The target, a DUF7674 domain-containing protein from Pseudomonadota, or possibly one domain of it, had this sequence: METSCREFIDVLIQHSSRMRAVYHETVDYWSPDAPPATTLFAELGDKIAEDSGAEKNGINSEVFRLIEAAMTSGNDKLVTAVATGLIEAIAARISEDEQMRQRILPRLGEQSRKHLDAWLAG

The starting binder, a nanobody of 117 residues, had this sequence: EVQLVESGGGLVQPGGSLRLSCAASGGLSGTKYIGWFRQAPGKEREFVAAIRLAYGNTAYADSVKGRFTISADNSKNTAYLQMNSLKPEDTAVYYCAKYDLSGTKDWGQGTLVTVSS

A model of the two together, with the target as the first chain:
Amino acid sequence: METSCREFIDVLIQHSSRMRAVYHETVDYWSPDAPPATTLFAELGDKIAEDSGAEKNGINSEVFRLIEAAMTSGNDKLVTAVATGLIEAIAARISEDEQMRQRILPRLGEQSRKHLDAWLAG
Amino acid sequence: EVQLVESGGGLVQPGGSLRLSCAASGGLSGTKYIGWFRQAPGKEREFVAAIRLAYGNTAYADSVKGRFTISADNSKNTAYLQMNSLKPEDTAVYYCAKYDLSGTKDWGQGTLVTVSS
């Protein structure tokens, strides 16, 4: 996994036990092979959508700040992994659930929302 | 016991195409991912492609991006790997793997792909 993506994951799982649980579950499912970066980011995004959609405060607000920081980082590999893995997984979940959409959209930063909106428009 | 059967391997010239199939005899119910891996003689097994069945998210190794496409047909309980613009370095035994929601990983027996003049 590219270094900036690994560093992002390390910080993310320090700030969220739910993200840490998903990280370890995904690594375990793929063992002895490493999960592909895009797949790991998609699992994280799926959990963010599921927990944020079900509960108003299900996922720590710092997670959303870290996602937006990654999207504004200028690191092409990190931005691609977050955008195409994590954010698109969120977009897929909210496209099927309006209540989830309403709970999650206000929590996304500007660059994250721009990518999500572009993906949903097709 | 769920069995995975790969097919579609063979000998092909550089620049050619092959389509690999991975049929799941127990079906794809409860499956989270299907992945393709390959192992060339004397090398470690490497990741090729994966698809997350719930939403169709795909991932590819850098060495195959733009040339290979993974897909799944749930009605046929089969995943596919379309391989285009094949190169000699794509020569390997290709394995499919199924990852289910219970944390179980199942492997097929492999299918040989040889890319040679």
């Amino acid at each position: 996994m590219e270094t900036s993506c690994r560093e992002f994951i390390d910080v993310l799982i320090q700030h969220s036990s739910r993200m840490r649980a998903v990280y370890h579950e995904t690594v375990d499912y793929w063992s002895p092979d490493a999960p592909p970066a895009t797949t790991l980011f998609a699992e994280l995004g799926d959990k963010i959508a599921e927990d944020s959609g079900a509960e108003k405060n299900g996922i720590n607000s710092e997670v959303f700040r870290l996602i937006e920081a990654a999207m504004t980082s200028g690191n092409d590999k990190l931005v691609t992994a977050v955008a195409t893995g994590l954010i698109e997984a969120i977009a897929a979940r909210i496209s099927e659930d309006e209540q989830m959409r309403q709970r999650i959209l206000p929590r996304l930063g500007e660059q994250s929302r721009k990518h999500l909106d572009a993906w949903l428009a097709g | 016991e769920v069995q995975l059967v790969e097919s579609g391997g063979g000998l092909v010239q550089p620049g050619g195409s092959l389509r690999l199939s991975c049929a799941a005899s127990g079906g794809l119910s409860g499956t989270k991912y299907i992945g393709w891996f390959r192992q060339a003689p004397g090398k470690e097994r490497e990741f090729v492609a994966a698809i997350r069945l719930a939403y169709g998210n795909t991932a590819y190794a850098d060495s195959v991006k733009g040339r290979f496409t993974i897909s799944a047909d749930n009605s046929k309980n089969t995943a596919y790997l379309q391989m285009n613009s094949l190169k000699p370095e794509d020569t390997a035994v290709y394995y499919c793997a199924k990852y289910d929601l219970s944390g179980t990983k199942d492997w097929g027996q492999g299918t040989l792909v040889t890319v040679s003049s």

The site on the target was largely helical. One stretch ran from Thr26 through Tyr29 and Trp30 into a loop holding Ser31, Pro32, Asp33 and Pro36. Further helical surface came from Thr38, Thr39, Ala42, Glu43 and Asp46, and from Ala89, Ala92, Arg93 and Glu96. Residues are numbered sequentially along each chain, not by an antibody scheme, and every mutation was in the binder. All structures and outcomes here were computed, and none was measured in an assay.

The first variant put phenylalanine in place of Tyr99 and tyrosine in place of Leu101, both in CDR3. Neither old residue had assignable contacts, since the starting design had no reliable pose. The variant was predicted to grip the target more tightly and became the best design so far. Phe99 lay against the target's Tyr29 and Trp30 and made a backbone hydrogen bond to Tyr29, which Tyr101 only grazed. Aromatic packing plausibly anchored the loop, though neither mutation could be credited alone.

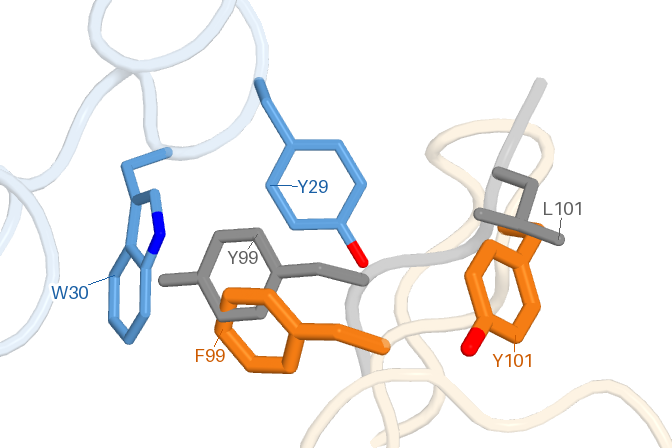
Phenylalanine at 99 and tyrosine at 101 near the target's Tyr29 and Trp30, with old side chains gray, new ones orange and target residues blue. In every panel, a dashed line is a polar contact in that particular model; the description keeps to bonds found in a majority of the models.

Arginine was then tried in place of Lys32, a CDR1 residue that rested on the target's Tyr29 and formed a salt bridge with its Glu43. In the model this variant performed on par with the best design so far, and lysine stayed. Arg32 preserved both interactions and also reached the target's Glu25, while the binder's Phe47 lost its packing on the target's Trp30. Either long, positive side chain seemed to serve.

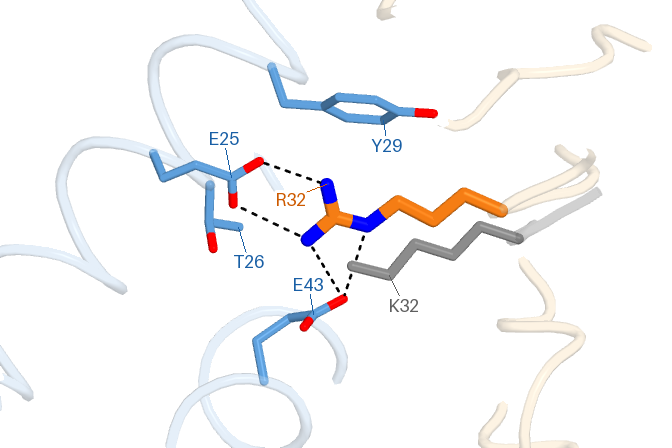
Arginine in place of Lys32, with the target's Glu25, Thr26, Tyr29 and Glu43.

In CDR2, tyrosine went in place of Asn57, which had only brushed the target's Glu88 and Ala89. The variant was predicted to associate far more readily and became the best design so far. Tyr57 packed against the target's Ala42, Asp46 and Ala89 and hydrogen-bonded to Asp46. Small alanines leave room on a helical surface, and the ring probably filled it, outweighing some packing lost by the binder's Phe47, Arg52 and Tyr55.

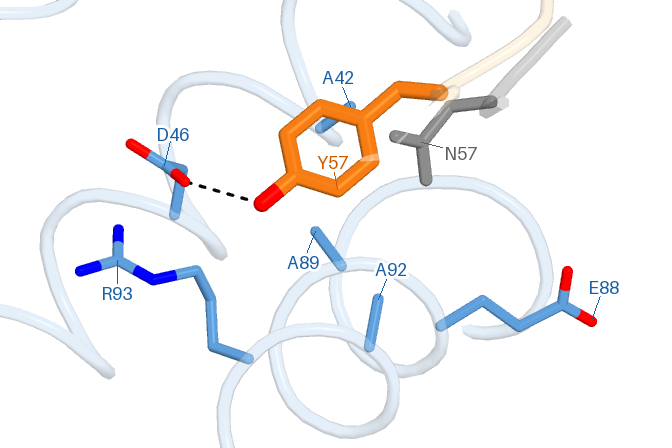
Tyrosine in place of Asn57, among target residues including Ala42, Asp46 and Ala89.

The next variant combined histidine in place of Lys32 with phenylalanine in place of Tyr101. Both old residues met the target's Tyr29, the tyrosine only faintly, and the lysine also paired with its Glu43. Computationally, this looked like a far worse binder than the best design so far. The Tyr29 contacts survived, but the salt bridge did not. Histidine is shorter than lysine and mostly neutral, which made it the likelier cause, although the mutations were not separated.

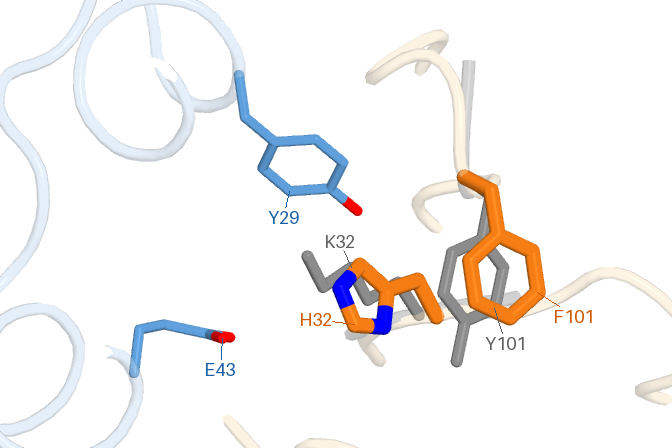
Histidine at 32 and phenylalanine at 101, with the target's Tyr29 and Glu43.

Leucine in place of Tyr55 was paired with arginine in place of Tyr101. Tyr55, in CDR2, had lain against the target's Arg93 and Glu96 and hydrogen-bonded to Arg93, while Tyr101 skimmed its Tyr29. The predicted grip was looser, and the pair was dropped. Leu55 met the target's Asp46 instead, and Arg101 packed on Tyr29. The binder's Lys105 gained a salt bridge to the target's Asp33, but its Lys32 and Arg52 lost theirs to Glu43 and Asp46, respectively. This variant alone could not apportion the loss.

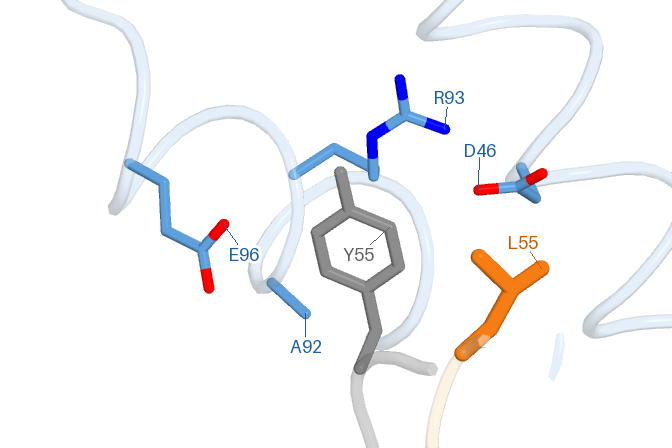
Leucine in place of Tyr55, with the target's Asp46, Ala92, Arg93 and Glu96.

Threonine was put in place of Asp100, a CDR3 residue with a backbone hydrogen bond to the target's Tyr29. The variant performed worse in the model than the best design so far. Thr100 kept that bond, so the contacts did not explain the decline.

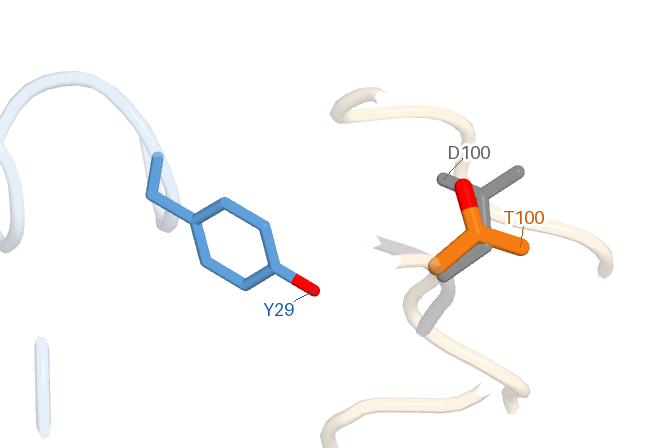
Threonine in place of Asp100, beside the target's Tyr29.

Leucine was next tried in place of Tyr33, a CDR1 residue that nestled against the target's Tyr29, Trp30 and Thr39 and hydrogen-bonded to its Glu43. Association was predicted to be far poorer, and no dependable pose emerged. Leucine is hydrophobic but offers neither a flat ring for the aromatic neighbors nor a hydroxyl for the carboxylate, and either lack could have mattered.

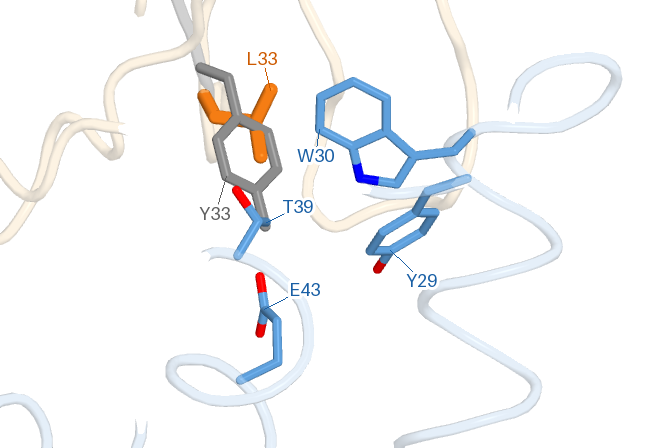
Leucine in place of Tyr33, with the target's Tyr29, Trp30, Thr39 and Glu43.

Another variant carried tryptophan in place of Tyr55, the residue lying along the target's Arg93 and Glu96. It looked like a far worse binder in the prediction and could not be placed with confidence. Aromatic character was apparently not enough: the indole is bulkier and lacks the phenolic hydroxyl, which can accept a hydrogen bond from arginine.

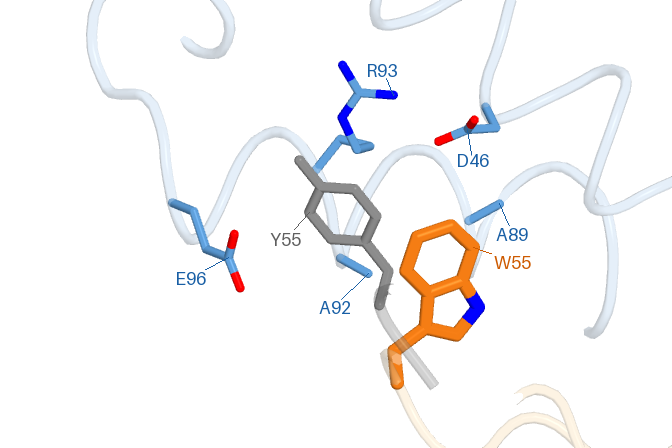
Tryptophan in place of Tyr55, near target residues including Ala92, Arg93 and Glu96.

Serine went in place of Arg52, a CDR2 residue that packed against the target's Glu43 and formed salt bridges with both Glu43 and Asp46. The expected grip was far looser than that of the best design so far, and the pose became uncertain. Short and uncharged, serine presumably left this acidic patch without a partner.

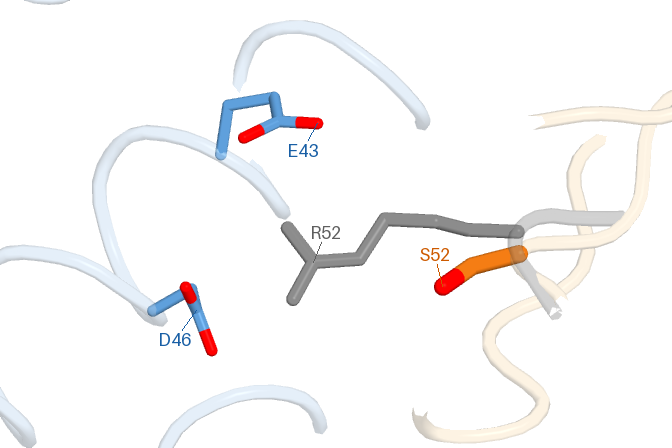
Serine in place of Arg52, with the target's Glu43 and Asp46.

Arginine in place of Tyr101, which had little contact with the target's Tyr29, was then tested alone. The variant was predicted to perform better and became the best design so far. Arg101 packed on Tyr29, as suits a flat, cationic group beside an aromatic ring. The binder's Phe47 regained the target's Trp30 and its Lys105 paired with Asp33, although its Arg52 lost packing on Glu43. The gain may therefore have been partly indirect. It also pointed to Leu55 as the liability in the earlier pairing.

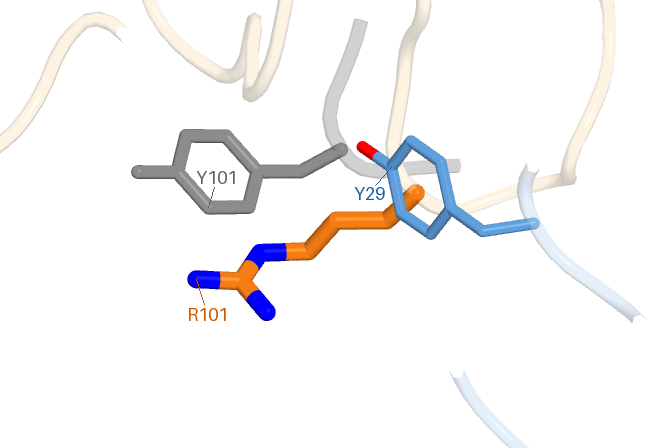
Arginine in place of Tyr101, beside the target's Tyr29.

Proline was put in place of Tyr57, which spanned the target's Ala42, Asp46 and Ala89. This variant was computed to associate far less readily than the best design so far. Pro57 reached only Ala42. Despite some new packing elsewhere, the binder's Tyr55 lost its hydrogen bond to the target's Arg93, and its Arg101 left Tyr29. Proline probably covered too little surface and may also have distorted the loop.

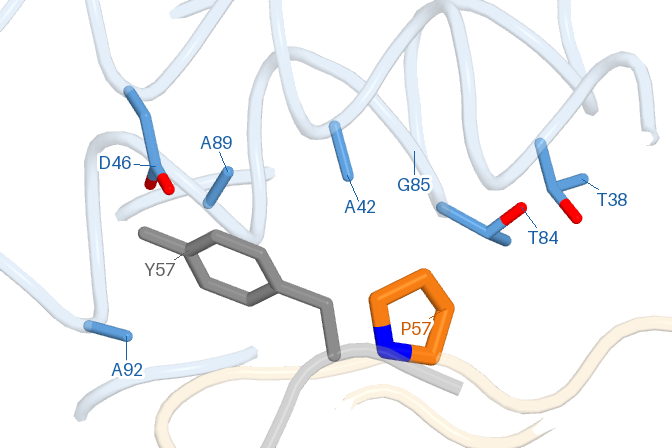
Proline in place of Tyr57, among target residues including Ala42, Asp46 and Ala89.

Glutamate in place of Arg52 came together with serine in place of Phe99. The arginine had bridged the target's Glu43 and Asp46, and the phenylalanine had leaned on its Tyr29 and Trp30. The modelled variant looked like a far worse binder. Glu52 sat close to the like-charged Glu43, and Ser99 scarcely reached Tyr29. Repulsion and lost aromatic packing were both plausible causes.

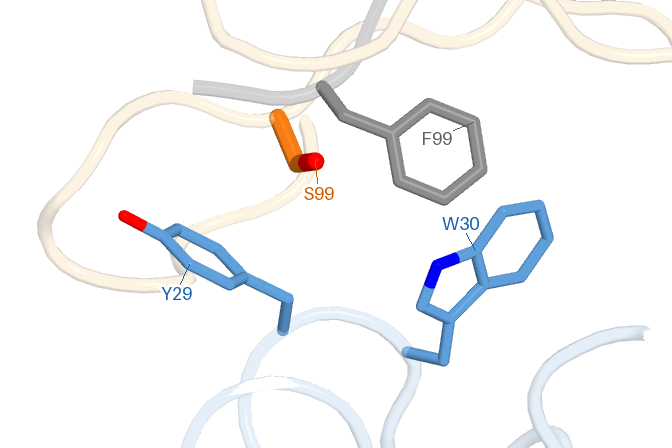
Serine in place of Phe99, with the target's Tyr29 and Trp30.

Within CDR3, histidine in place of Phe99 was combined with glutamate in place of Arg101. Both old residues had packed on the target's Tyr29, and Phe99 on its Trp30 as well. The binder was predicted to hold the target far more loosely and had no trustworthy pose. A more polar ring and a reversed charge could each have suited this aromatic patch poorly.

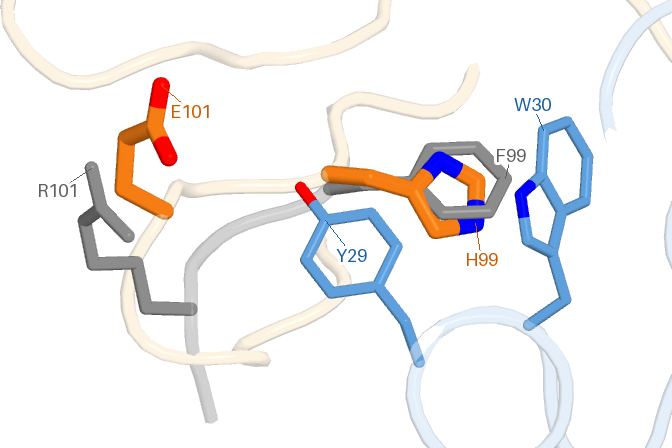
Histidine at 99 and glutamate at 101, with the target's Tyr29 and Trp30.

In CDR2, glutamine went in place of Tyr55 and arginine in place of Tyr57. The first tyrosine had engaged the target's Arg93 and Glu96, the second its Ala42, Asp46 and Ala89. Predicted performance fell far below that of the best design so far. Gln55 found no lasting contact, while Arg57 kept Ala42 and formed a salt bridge with Asp46. The new ion pair apparently could not compensate for the loss of both rings.

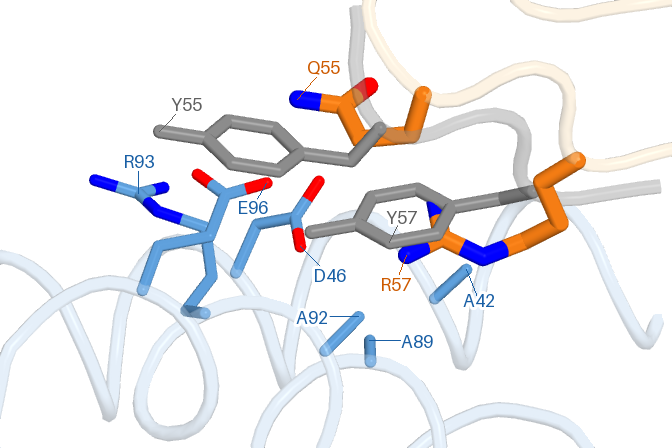
Glutamine at 55 and arginine at 57, with target residues including Ala42, Asp46, Arg93 and Glu96.

Serine was tried in place of Thr58, a CDR2 residue only marginally in touch with the target's Thr38. The variant was expected to associate far less readily. Ser58 made the same faint contact, and small shifts elsewhere, including the binder's Arg101 leaving the target's Tyr29, did not clearly explain so large a drop. Threonine's branched side chain may have supported the local backbone shape.

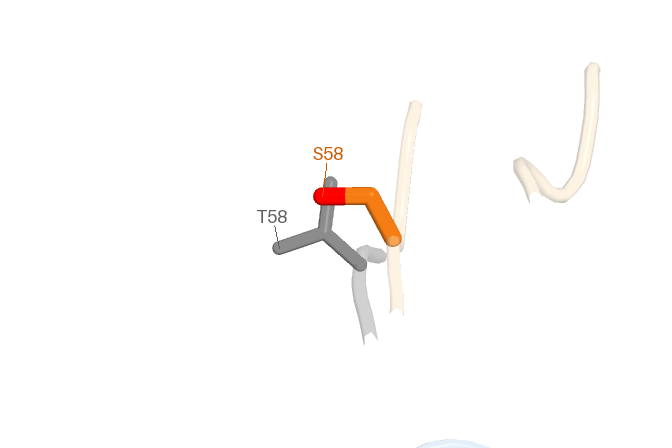
Serine in place of Thr58, with no target residue near enough to be drawn.

Phenylalanine was put in place of Lys105, a CDR3 residue that hydrogen-bonded to the backbone of the target's Trp30 and Ser31 and paired with its Asp33. By prediction this was a far worse binder, with no well-defined pose. Backbone carbonyls and a carboxylate suit an ammonium group, and a nonpolar ring presumably could satisfy neither.

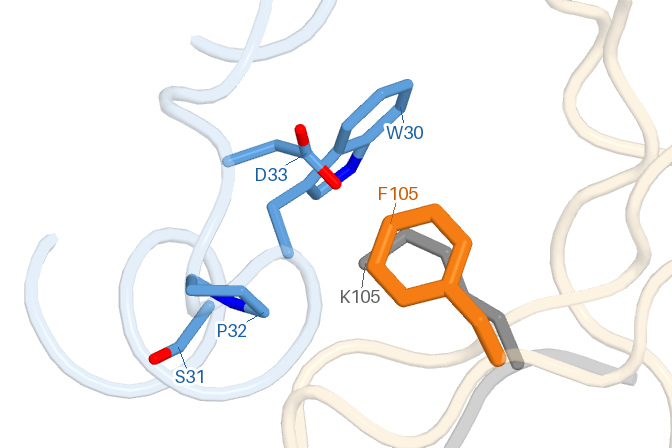
Phenylalanine in place of Lys105, overlaid on the earlier design's pose, with the target's Trp30, Ser31, Pro32 and Asp33.

Histidine in place of Phe99, the ring against the target's Tyr29 and Trp30, was then tested alone. The computed grip was far looser than that of the best design so far. His99 only grazed Tyr29, the binder's Arg101 lost its packing there, and its Lys105 lost the hydrogen bond to the target's Trp30. This mutation thus sufficed for a large loss without Glu101, probably because the smaller, more polar ring seated CDR3 poorly.

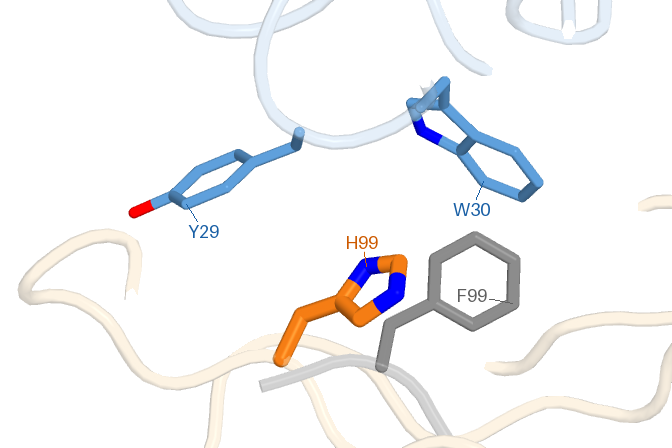
Histidine in place of Phe99, with the target's Tyr29 and Trp30.

Valine went in place of Tyr33, which linked the target's Tyr29, Trp30 and Thr39 with its Glu43. The variant performed far worse in the model and yielded no reliable pose. As with leucine, an aliphatic side chain seemed unable to stand in for the ring and its hydroxyl.

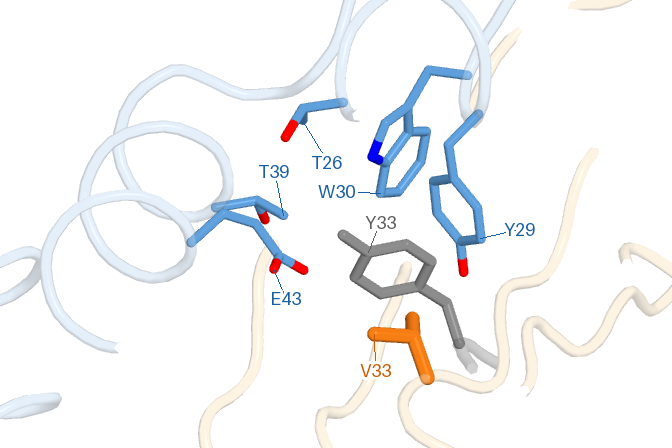
Valine in place of Tyr33, with the target's Thr26, Tyr29, Trp30, Thr39 and Glu43.

Tyrosine in place of Lys32 was combined with tryptophan in place of Asp100. The lysine had rested on the target's Tyr29 and paired with its Glu43, while the aspartate by now only skirted Tyr29. The variant was predicted to associate far less readily. Tyr32 packed on both target residues and hydrogen-bonded to Glu43, and Trp100 added no real contact. A neutral hydrogen bond may have been a poor substitute for the salt bridge, but the bulky tryptophan could also have been responsible.

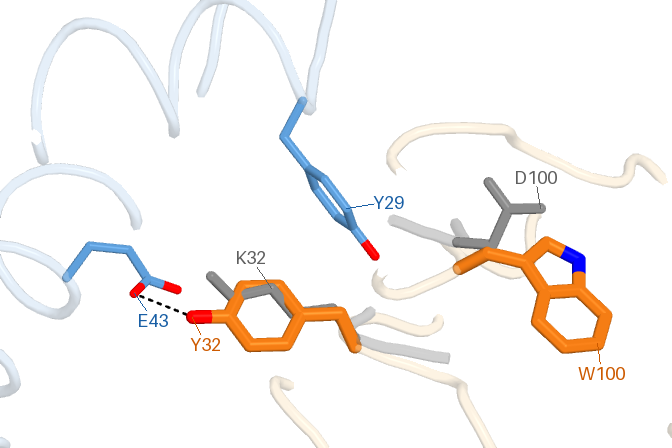
Tyrosine at 32 and tryptophan at 100, with the target's Tyr29 and Glu43.

The best design overall carried tyrosine in place of Asn57, phenylalanine in place of Tyr99 and arginine in place of Leu101. It had a confidently modelled interface and was predicted to bind far better than the starting design. Its sequence was: EVQLVESGGGLVQPGGSLRLSCAASGGLSGTKYIGWFRQAPGKEREFVAAIRLAYGYTAYADSVKGRFTISADNSKNTAYLQMNSLKPEDTAVYYCAKFDRSGTKDWGQGTLVTVSS

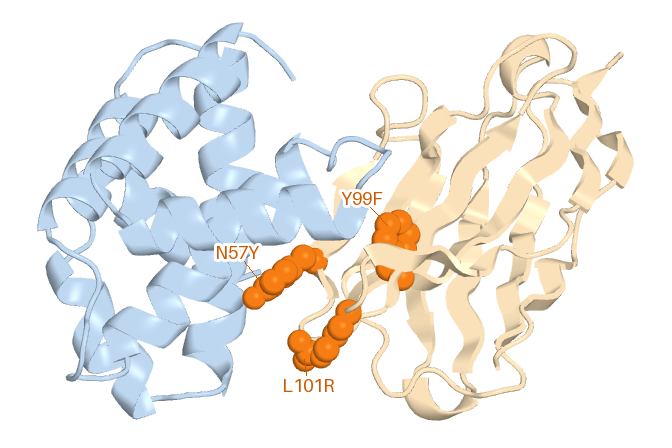
The whole final complex, with the target pale blue, the binder pale orange and the side chains that differ from the start as orange spheres.

The predictions favored a binder that met this target with rings and well-placed positive charges. The target's Tyr29 and Trp30 were best served by tyrosine at binder position 33, phenylalanine at 99 and arginine at 101, with Phe47 and Ala50 also packing on Trp30. Its acidic residues called for long cationic side chains: lysine or arginine at 32 for Glu43, arginine at 52 for Glu43 and Asp46, and lysine at 105 for Asp33 and the adjoining backbone. Tyrosines at 55 and 57 supplied both packing and hydrogen bonds, the first at the target's Arg93 and Glu96, the second across its Ala42, Asp46 and Ala89.

The predictions disfavored aliphatic residues at 33, histidine at 99, proline at 57, the tested replacements for Tyr55, and every variant that removed or reversed the charge at 32, 52 or 105, though some of this evidence came only from paired mutations. They also favored keeping the binder's Thr58 and Asp100, which made little contact with the target but were not freely replaceable.